# An antibody Fv against a helix-turn-helix regulator

The starting design is an antibody Fv set against a helix-turn-helix transcriptional regulator from Pyramidobacter piscolens. All structures and binding changes here come from computation, not experiment.

Target: MLEAKRVFSLRLRKARQAAGMTQRETAEALNMGVRHYQDLEAGRTLSSVGGIMSIADLFDLSTDYLLGRTNHI

Starting design: VH: QVQLQQSGPELVKPGVSVKISCKASGYTFTDYVMYWVKQRPGQGLEWIGWIWPDDGLVKYNEKFKGKATLTADTSSSTASMQLSSLTSEDSAVYFCARPDPSNKFYWGQGTSVTVSS VL: DIVLTQSPASLAVSLGQRATISCRASESNSYFIPYKVNWYQQKPGQPPKLLIYRNSNLQSGIPARFSGSGSRTDFTLTINPVEADDVATYYCQQFIPTNFTFGSGTKLEIK

Backbone model:
């Protein structure tokens, strides 16, 4: 669980930066608050299943990649 | 200061492969994604893909899947792109480029690849 | 996929006058993300040089006669007044989550 939060937060940040988006822009695209998004990126919390799926869709990534089960997007 | 130094020009025959490199300095290589961009003579700019150097994660423009292979060597701070099965369509200048959080780009000087029989 | 269409493809402008270059993004995004554009100048044999980032921010070291405006799908680069050193090709560029896209390019000449 702690390892999953760490991998998720890192891969979320990398996806956002590769897409050229700010944290605020990403939070808006995901229909969530900026503070909540920042907590996800900082590894302070893990997203819901629905949130993980929305992030995967936004960035065209697999959920397995986001959760650290594979290194392939 | 951020610098991206690319390898020199390549003159190659059709059907072979070429590998071009982009050596980064002036920043922490593993902290930033590296983009690759193609520009044919007299044409516009076309995105090839990007790579995260820290774990080798890549994303390709669909047009370049199977053509380009992106790699990174963290010990030498060098990103590389291999172009396979070269044709005249692959004759171009290829750039590496590194974005920053404000969407600015630092560009390499470009590497000319010429495919001729 | 987002396509960036620039107009005109080429234009000729007298020294001291205004040049206006348009960039239009296709509307294929269901996420309501307010995409931003960068503007680049490119001279033959050189990599692109950043002029304007995120629609309207002037890059350090770029003269104030370059300006950018626009939002959503319609963006504009303005050069006023045009100088001889401005002969180049100009590109808009947009980050998007699934793709990194350049405009078709606009060649500026002095008439």
């Amino acid at each position: 669980m702690l390892e999953a939060k760490r991998v998720f937060s890192l891969r979320l940040r990398k996806a956002r930066q590769a897409a050229g988006m700010t944290q605020r822009e990403t939070a808006e695209a995901l229909n969530m608050g900026v503070r909540h998004y920042q907590d996800l990126e900082a590894g302070r919390t893990l997203s819901s299943v629905g949130g993980i799926m929305s992030i995967a869709d936004l960035f065209d990534l697999s959920t397995d990649y986001l959760l650290g089960r594979t290194n392939h997007i | 200061q951020v610098q991206l130094q690319q390898s020199g020009p390549e003159l190659v025959k059709p059907g072979v492969s070429v590998k071009i490199s982009c050596k980064a300095s002036g920043y922490t290589f593993t902290d930033y994604v590296m983009y690759w961009v193609k520009q044919r003579p007299g044409q516009g700019l076309e995105w090839i893909g990007w790579i995260w150097p820290d774990d080798g994660l890549v994303k390709y423009n669909e047009k370049f899947k199977g053509k380009a292979t992106l790699t990174a060597d963290t010990s030498s701070s060098t990103a590389s792109m291999q172009l396979s099965s070269l044709t005249s369509e692959d004759s171009a200048v290829y750039f590496c480029a590194r974005p920053d959080p404000s969407n600015k780009f630092y560009w390499g000087q470009g590497t000319s690849v010429t495919v001729s029989s | 996929d987002i396509v960036l269409t620039q107009s005109p493809a080429s234009l000729a402008v007298s020294l001291g006058q205004r040049a206006t270059i348009s960039c239009r993004a296709s509307e294929s995004n269901s996420y309501f993300i307010p995409y931003k554009v960068n503007w680049y100048q490119q001279k033959p044999g050189q990599p692109p040089k950043l002029l304007i980032y995120r629609n309207s921010n002037l890059q350090s070291g770029i003269p104030a006669r370059f300006s950018g405006s626009g939002s959503r799908t319609d963006f504009t680069l303005t050069i006023n007044p045009v100088e001889a050193d401005d002969v180049a090709t100009y590109y808009c560029q947009q980050f998007i989550p699934t793709n990194f896209t350049f405009g078709s390019g606009t060649k500026l000449e002095i008439k």

Numbering runs sequentially along each chain. Heavy-chain Val33, Tyr35 and Trp50 gather around target Ala18, while heavy-chain Asp54 and Asp55 pair with target Lys14. The light chain covers target Ala19, Ala29, Leu58 and Phe59. Each mutant is compared with the working design, the best so far.

## Around target Lys14 and Leu58

Is heavy-chain D54N/L57I with light-chain R54G bad news for binding? Yes, binding is predicted to weaken. No reliable pose emerges, but removing the charges that pair with target Lys14 and Glu25 is a plausible cause.

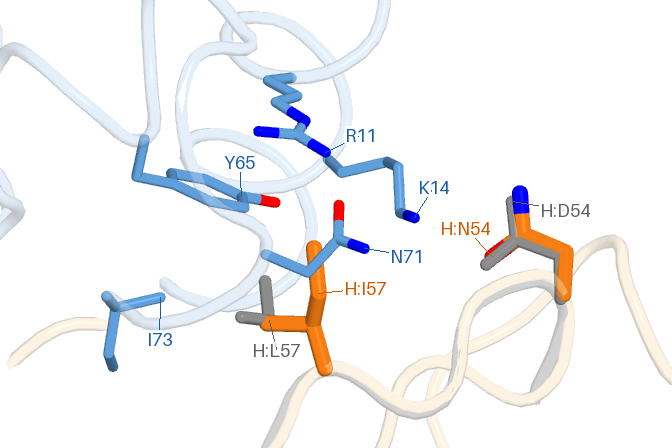
Heavy-chain D54N/L57I overlaid on the earlier pose near target Lys14 and Tyr65, with old side chains gray, new ones orange and target residues blue. The close-ups each come from a single predicted structure, whose polar contacts are dashed; the text counts only contacts that most of the models share.

What would you expect from heavy-chain L57D with light-chain Y31F/I33T/P97R? Probably weaker binding, by prediction. The mutant's placement is uncertain. Charges arrive where heavy-chain Leu57 meets target Tyr65 and Ile73 and light-chain Pro97 meets target Leu58 and Phe59, which may suit those greasy surfaces poorly.

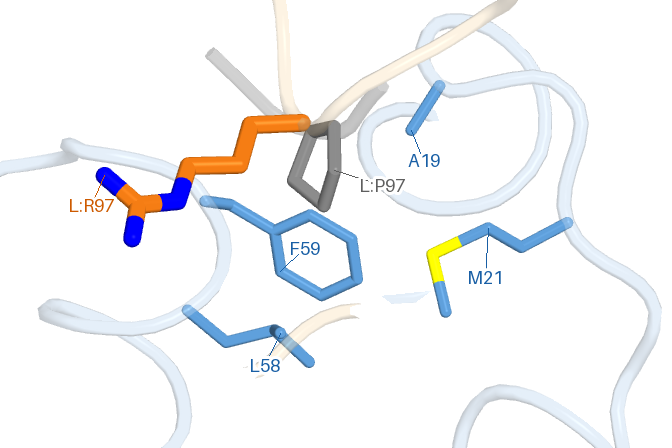
Light-chain P97R near target Leu58 and Phe59.

Is the predicted effect of heavy-chain D31E/W52Y/K59Y on affinity positive, negative or null? Negative. Tyrosine cannot keep heavy-chain Lys59's salt bridge to target Asp60, and the ring against target Lys14 and Gln17 shrinks. Without a dependable pose, either explanation is tentative.

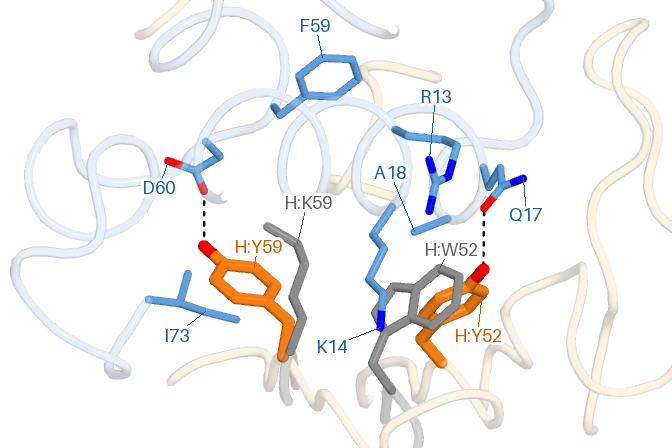
Heavy-chain W52Y/K59Y near target Lys14, Gln17 and Asp60.

What does heavy-chain D55P/L57I with light-chain I96V/P97I do to the modelled complex? It weakens it, leaving the arrangement unclear. Proline removes one acid facing target Lys14 and may distort its loop, though the other mutations could contribute.

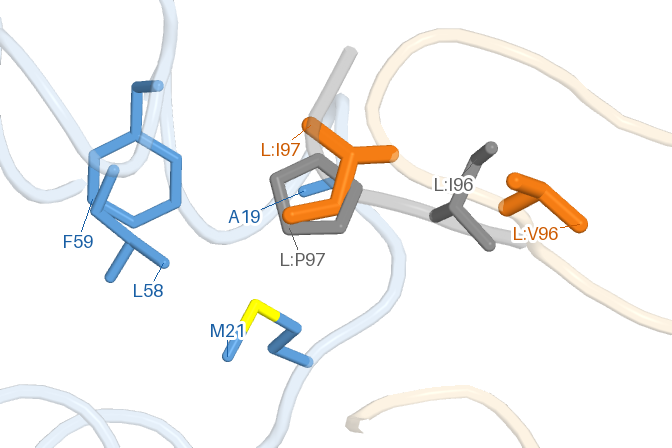
Light-chain I96V/P97I near target Ala19, Leu58 and Phe59.

Should heavy-chain W52F/K104L bind worse than the working design? Yes, worse is the prediction. Heavy-chain Trp52 rests on target Lys14 and Gln17, while heavy-chain Lys104 has no lasting contact. With no settled pose, neither mutation can be singled out.

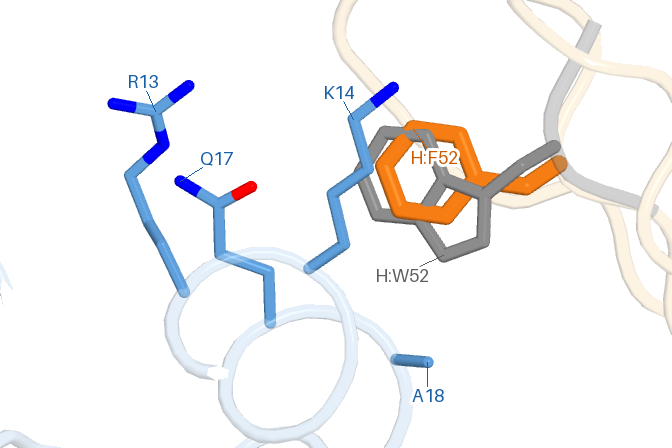
Heavy-chain W52F near target Lys14, Gln17 and Ala18.

## The light-chain loops and heavy-chain position 57

A quick check on light-chain Y31I/I33L/F95L: gain, loss or wash? A predicted loss, with no clear pose. The original side chains cover target Leu58, Ala29, and Ala19 with Gly20, respectively. The replacements are hydrophobic too, so greasiness alone seems insufficient.

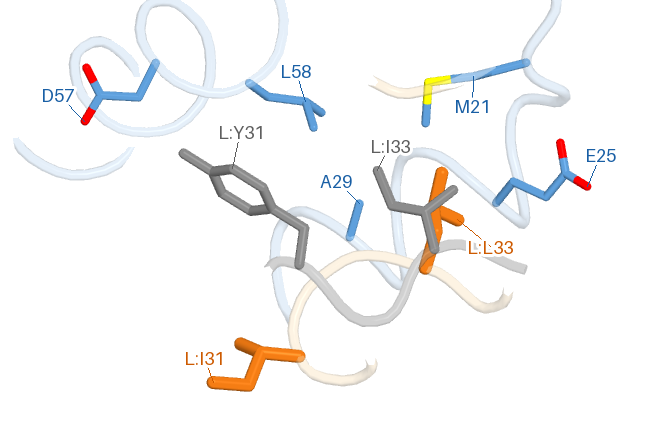
Light-chain Y31I/I33L near target Ala29 and Leu58.

Does heavy-chain L57M with light-chain P97G spell trouble for binding? No, predicted binding stays about the same, and the working design stands. Methionine keeps leucine's contacts with target Tyr65 and Ile73. Glycine only grazes target Leu58 and Phe59, but light-chain Thr98 now leans on that phenylalanine, perhaps compensating.

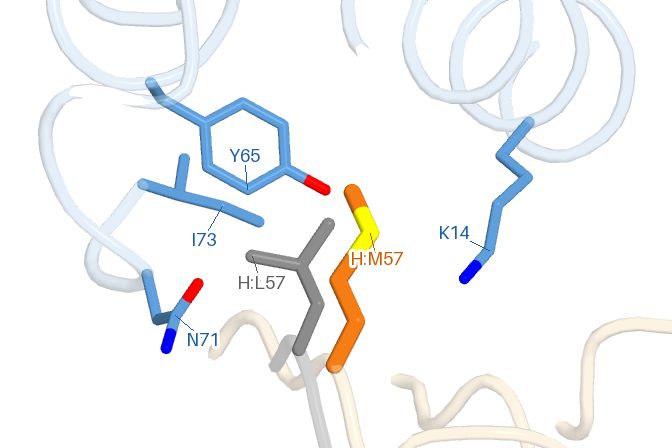
Heavy-chain L57M near target Tyr65 and Ile73.

How would you expect heavy-chain D31N with light-chain F95Y/P97V to affect binding? It probably weakens it, according to the prediction. The pose is unresolved. Heavy-chain Asp31 only brushes target Arg13, so crowding by the larger light-chain residues near target Ala19 and Leu58 is one possibility.

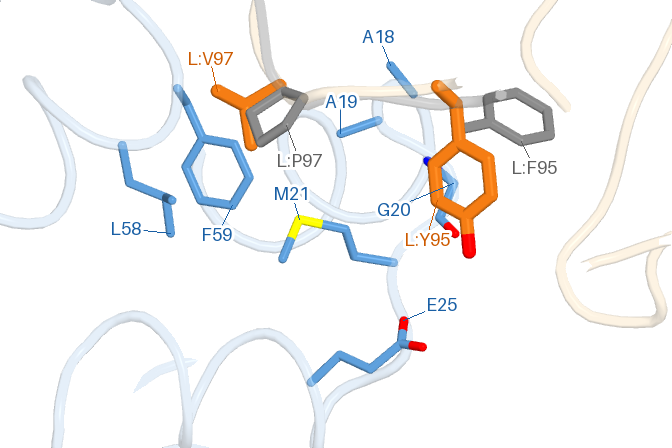
Light-chain F95Y/P97V near target Ala19, Gly20 and Leu58.

Is heavy-chain K59I with light-chain I33Y positive, negative or null for computed affinity? Negative. The salt bridge to target Asp60 becomes impossible, and a bulky ring replaces the isoleucine against target Ala29. No trustworthy pose separates these effects.

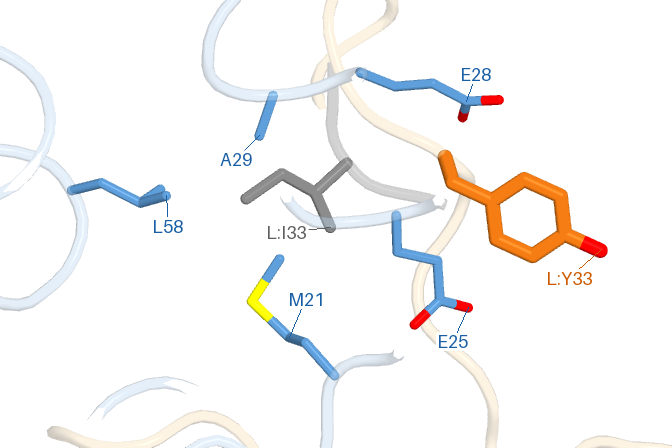
Light-chain I33Y overlaid on the earlier pose near target Glu28 and Ala29.

What does heavy-chain L57W with light-chain Y31F/F95N do to the complex's predicted strength? It strengthens it, and this mutant becomes the working design. Tryptophan keeps leucine's contacts, adds target Lys14, Ala15 and Leu61, and hydrogen-bonds to target Tyr65. Light-chain Phe31 extends from target Leu58 to Ser54 and Asp57. Light-chain Asn95 trades ring packing for hydrogen bonds to the backbone of target Ala18 and Ala19, where a helix ends and carbonyls typically lack partners. Any of the three may contribute.

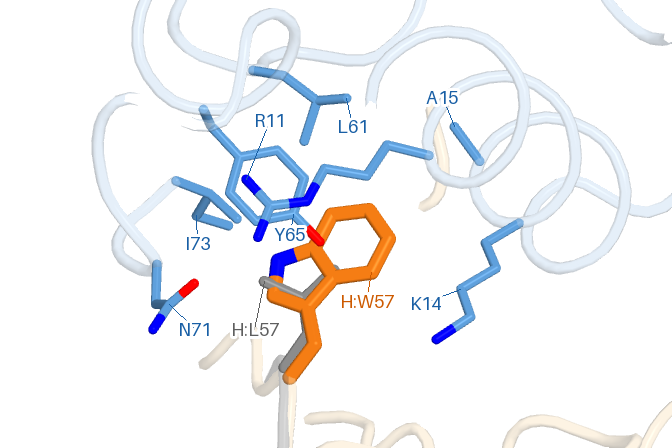
Heavy-chain L57W near target Lys14, Ala15, Leu61 and Tyr65.

## The charged contacts of CDR-H2

Should heavy-chain D54P/V58W bind less well than the working design? Yes, far less well by prediction. Proline removes a salt bridge to target Lys14, and tryptophan adds bulk where valine just skims target Ile73. Either could matter, as the mutant cannot be placed reliably.

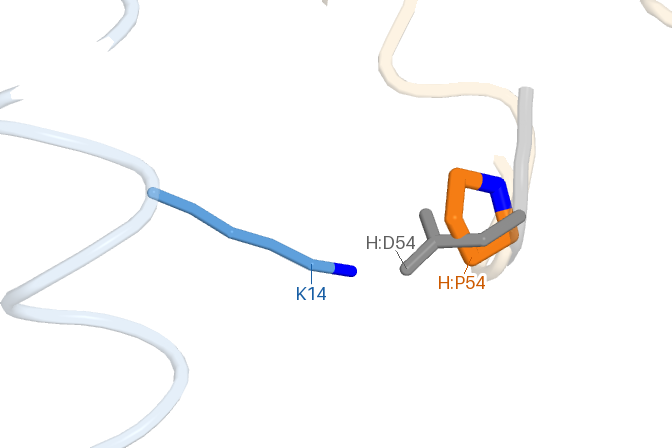
Heavy-chain D54P overlaid on the earlier pose near target Lys14.

Gain, loss or wash for heavy-chain D54S/D55E/P101I with light-chain I96P? A large predicted loss, with the pose in doubt. One acid facing target Lys14 disappears and the other lengthens. The proline swaps may also reshape both CDR3 loops, including where light-chain Ile96 meets target Met21.

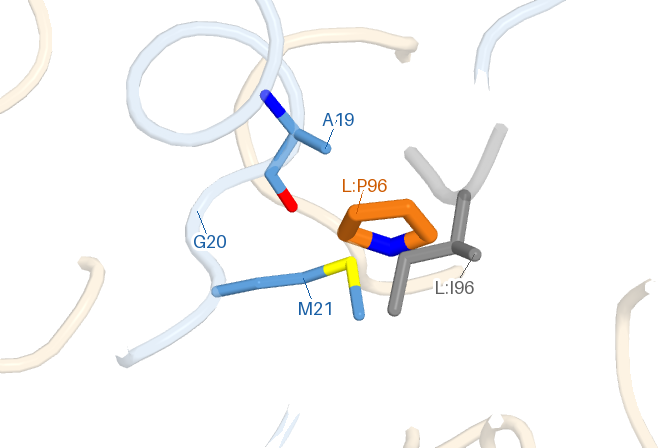
Light-chain I96P overlaid on the earlier pose near target Ala19 and Met21.

Is heavy-chain V33I/D54Y bad news for affinity? Yes, a steep drop is predicted. No firm pose results. Isoleucine may crowd target Ala18, and again a partner of target Lys14 goes, suggesting that this charge matters, although it never changes alone.

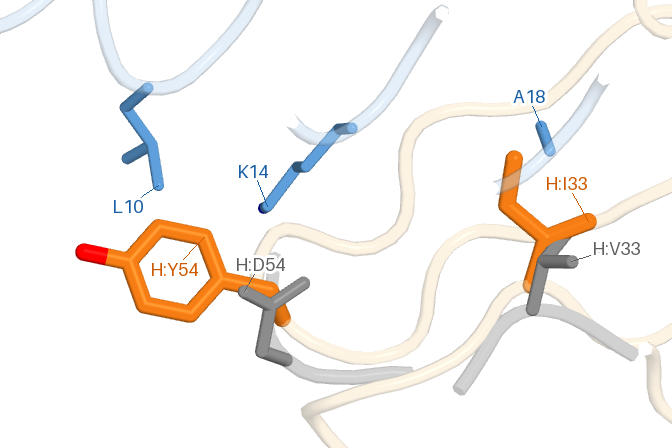
Heavy-chain V33I/D54Y overlaid on the earlier pose near target Lys14 and Ala18.

What might heavy-chain Y35R/K59R with light-chain N95S/N99I do to binding? Probably weaken it, the prediction says, without a convincing pose. Arginine keeps the charge facing target Asp60, but heavy-chain Tyr35 and light-chain Asn95 both hydrogen-bond to target Ala18's backbone, and their replacements may have the wrong reach.

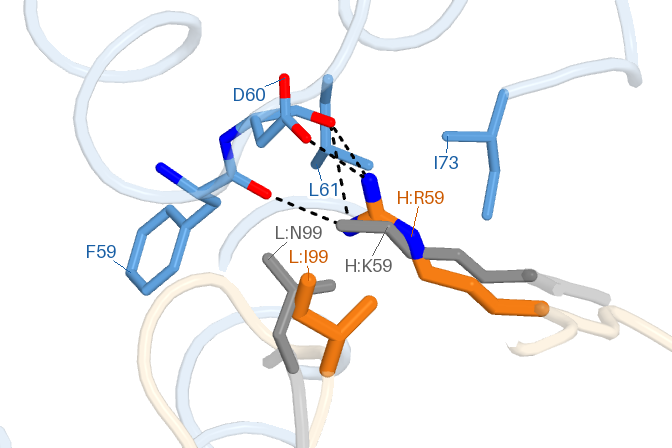
Heavy-chain K59R and light-chain N99I near target Phe59 and Asp60.

## CDR-H2 and CDR-L1

Is the computed effect of heavy-chain W52F/V58F/P99F with light-chain P97G positive, negative or null? Positive, and all four are carried forward. In the heavy chain, Phe52 meets target Lys14 and Ala18 instead of Lys14 and Gln17, Phe58's backbone hydrogen-bonds to target Tyr65, and Phe99 reaches target Gln17 and Gly20, which proline does not.

Light-chain Gly97 gives up most of proline's packing, while light-chain Thr98 gains target Ala15. Heavy-chain Val33 lets go of target Ala18, and heavy-chain Trp57 of target Ile73. W52F and P97G also appear in earlier mutants that bring no gain, so their value may depend on their company.

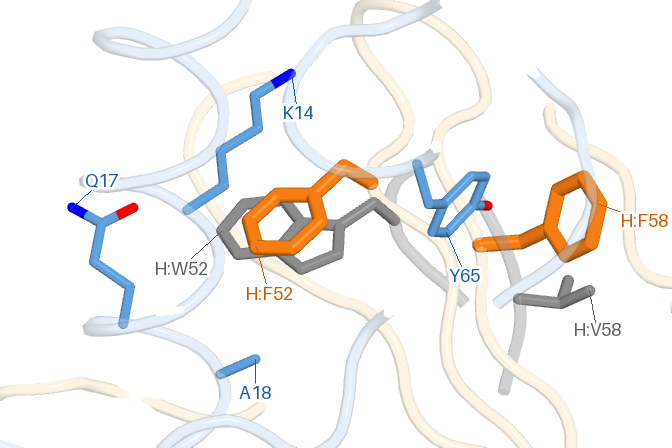
Heavy-chain W52F/V58F near target Lys14, Ala18 and Tyr65.

What does heavy-chain K59W with light-chain F31H do to the modelled complex? It weakens it greatly, and the pose is indeterminate. Tryptophan cannot replace lysine's salt bridge to target Asp60, and the more polar histidine may cover target Leu58 less well than phenylalanine.

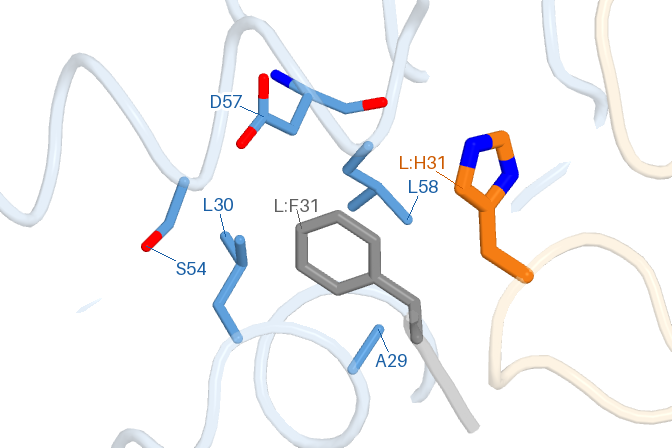
Light-chain F31H near target Ser54, Asp57 and Leu58.

Would heavy-chain W57L/F58T with light-chain F32D/F100A bind worse than the working design? Yes, far worse in the prediction. Leucine retains target Lys14 and Tyr65 but loses tryptophan's packing on target Arg11, Ala15 and Leu61. Both positions' hydrogen bonds to target Tyr65 vanish, as does a backbone bond between light-chain Thr98 and target Phe59. A few new contacts elsewhere evidently fall short. Neither mutated light-chain position holds the target before or after, though both may support the loops.

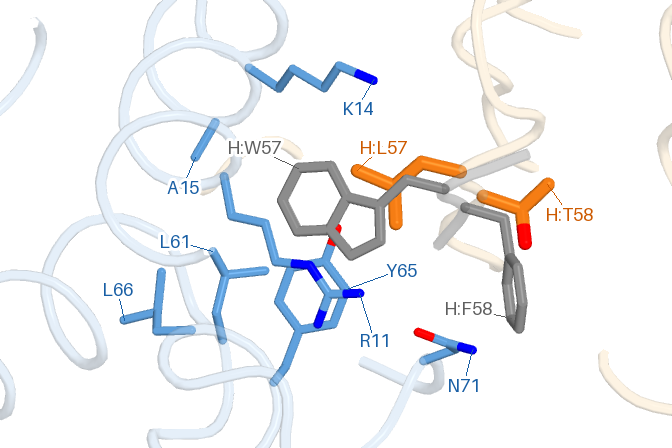
Heavy-chain W57L/F58T near target Arg11, Lys14, Leu61 and Tyr65.

Light-chain P34Y/K36P: gain, loss or wash? A large predicted gain, and both mutations are kept. Tyrosine lies against target Glu28 and Ala29, where proline has no stable contact. Lysine only grazes target Glu25, and its replacement lightly touches target Ala19 to Met21. Light-chain Tyr35 now packs against target Leu58 and hydrogen-bonds to its backbone, though light-chain Arg54 loses a bond to target Gly20. Moving the proline may reshape the loop to present both tyrosines.

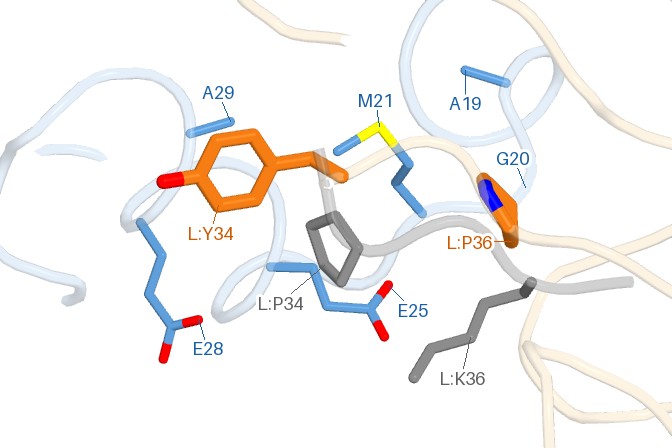
Light-chain P34Y/K36P near target Met21, Glu28 and Ala29.

## What this target wants

The best design, predicted to bind far better than the start and with a confidently modelled interface, carries heavy-chain W52F/L57W/V58F/P99F and light-chain Y31F/P34Y/K36P/F95N/P97G.

Final design: VH: QVQLQQSGPELVKPGVSVKISCKASGYTFTDYVMYWVKQRPGQGLEWIGWIFPDDGWFKYNEKFKGKATLTADTSSSTASMQLSSLTSEDSAVYFCARFDPSNKFYWGQGTSVTVSS VL: DIVLTQSPASLAVSLGQRATISCRASESNSFFIYYPVNWYQQKPGQPPKLLIYRNSNLQSGIPARFSGSGSRTDFTLTINPVEADDVATYYCQQNIGTNFTFGSGTKLEIK

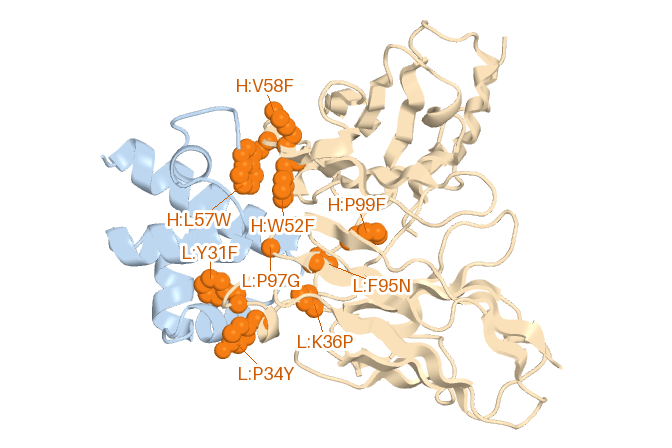
The final complex, with the target pale blue, the binder pale orange and side chains that differ from the start as orange spheres.

The predictions favor complementary charges: heavy-chain Asp54 and Asp55 for target Lys14, heavy-chain Lys59 for target Asp60, and light-chain Arg54 for target Glu25. They favor broad aromatic cover, with heavy-chain Trp57 spanning target Arg11, Ala15, Leu61 and Tyr65, heavy-chain Trp50 and Phe52 at target Ala18, and light-chain Phe31, Tyr34 and Tyr35 over target Ala29 and Leu58.

The target's exposed backbone appears to want polar partners: heavy-chain Tyr35 and light-chain Asn95 at target Ala18 and Ala19, and light-chain Thr98 at target Phe59, beside a small light-chain residue 97.

Since mutations always come in groups, individual preferences remain inferences. On these predictions, avoid removing the salt bridges, shrinking heavy-chain Trp57, or putting charge or bulk at light-chain position 97.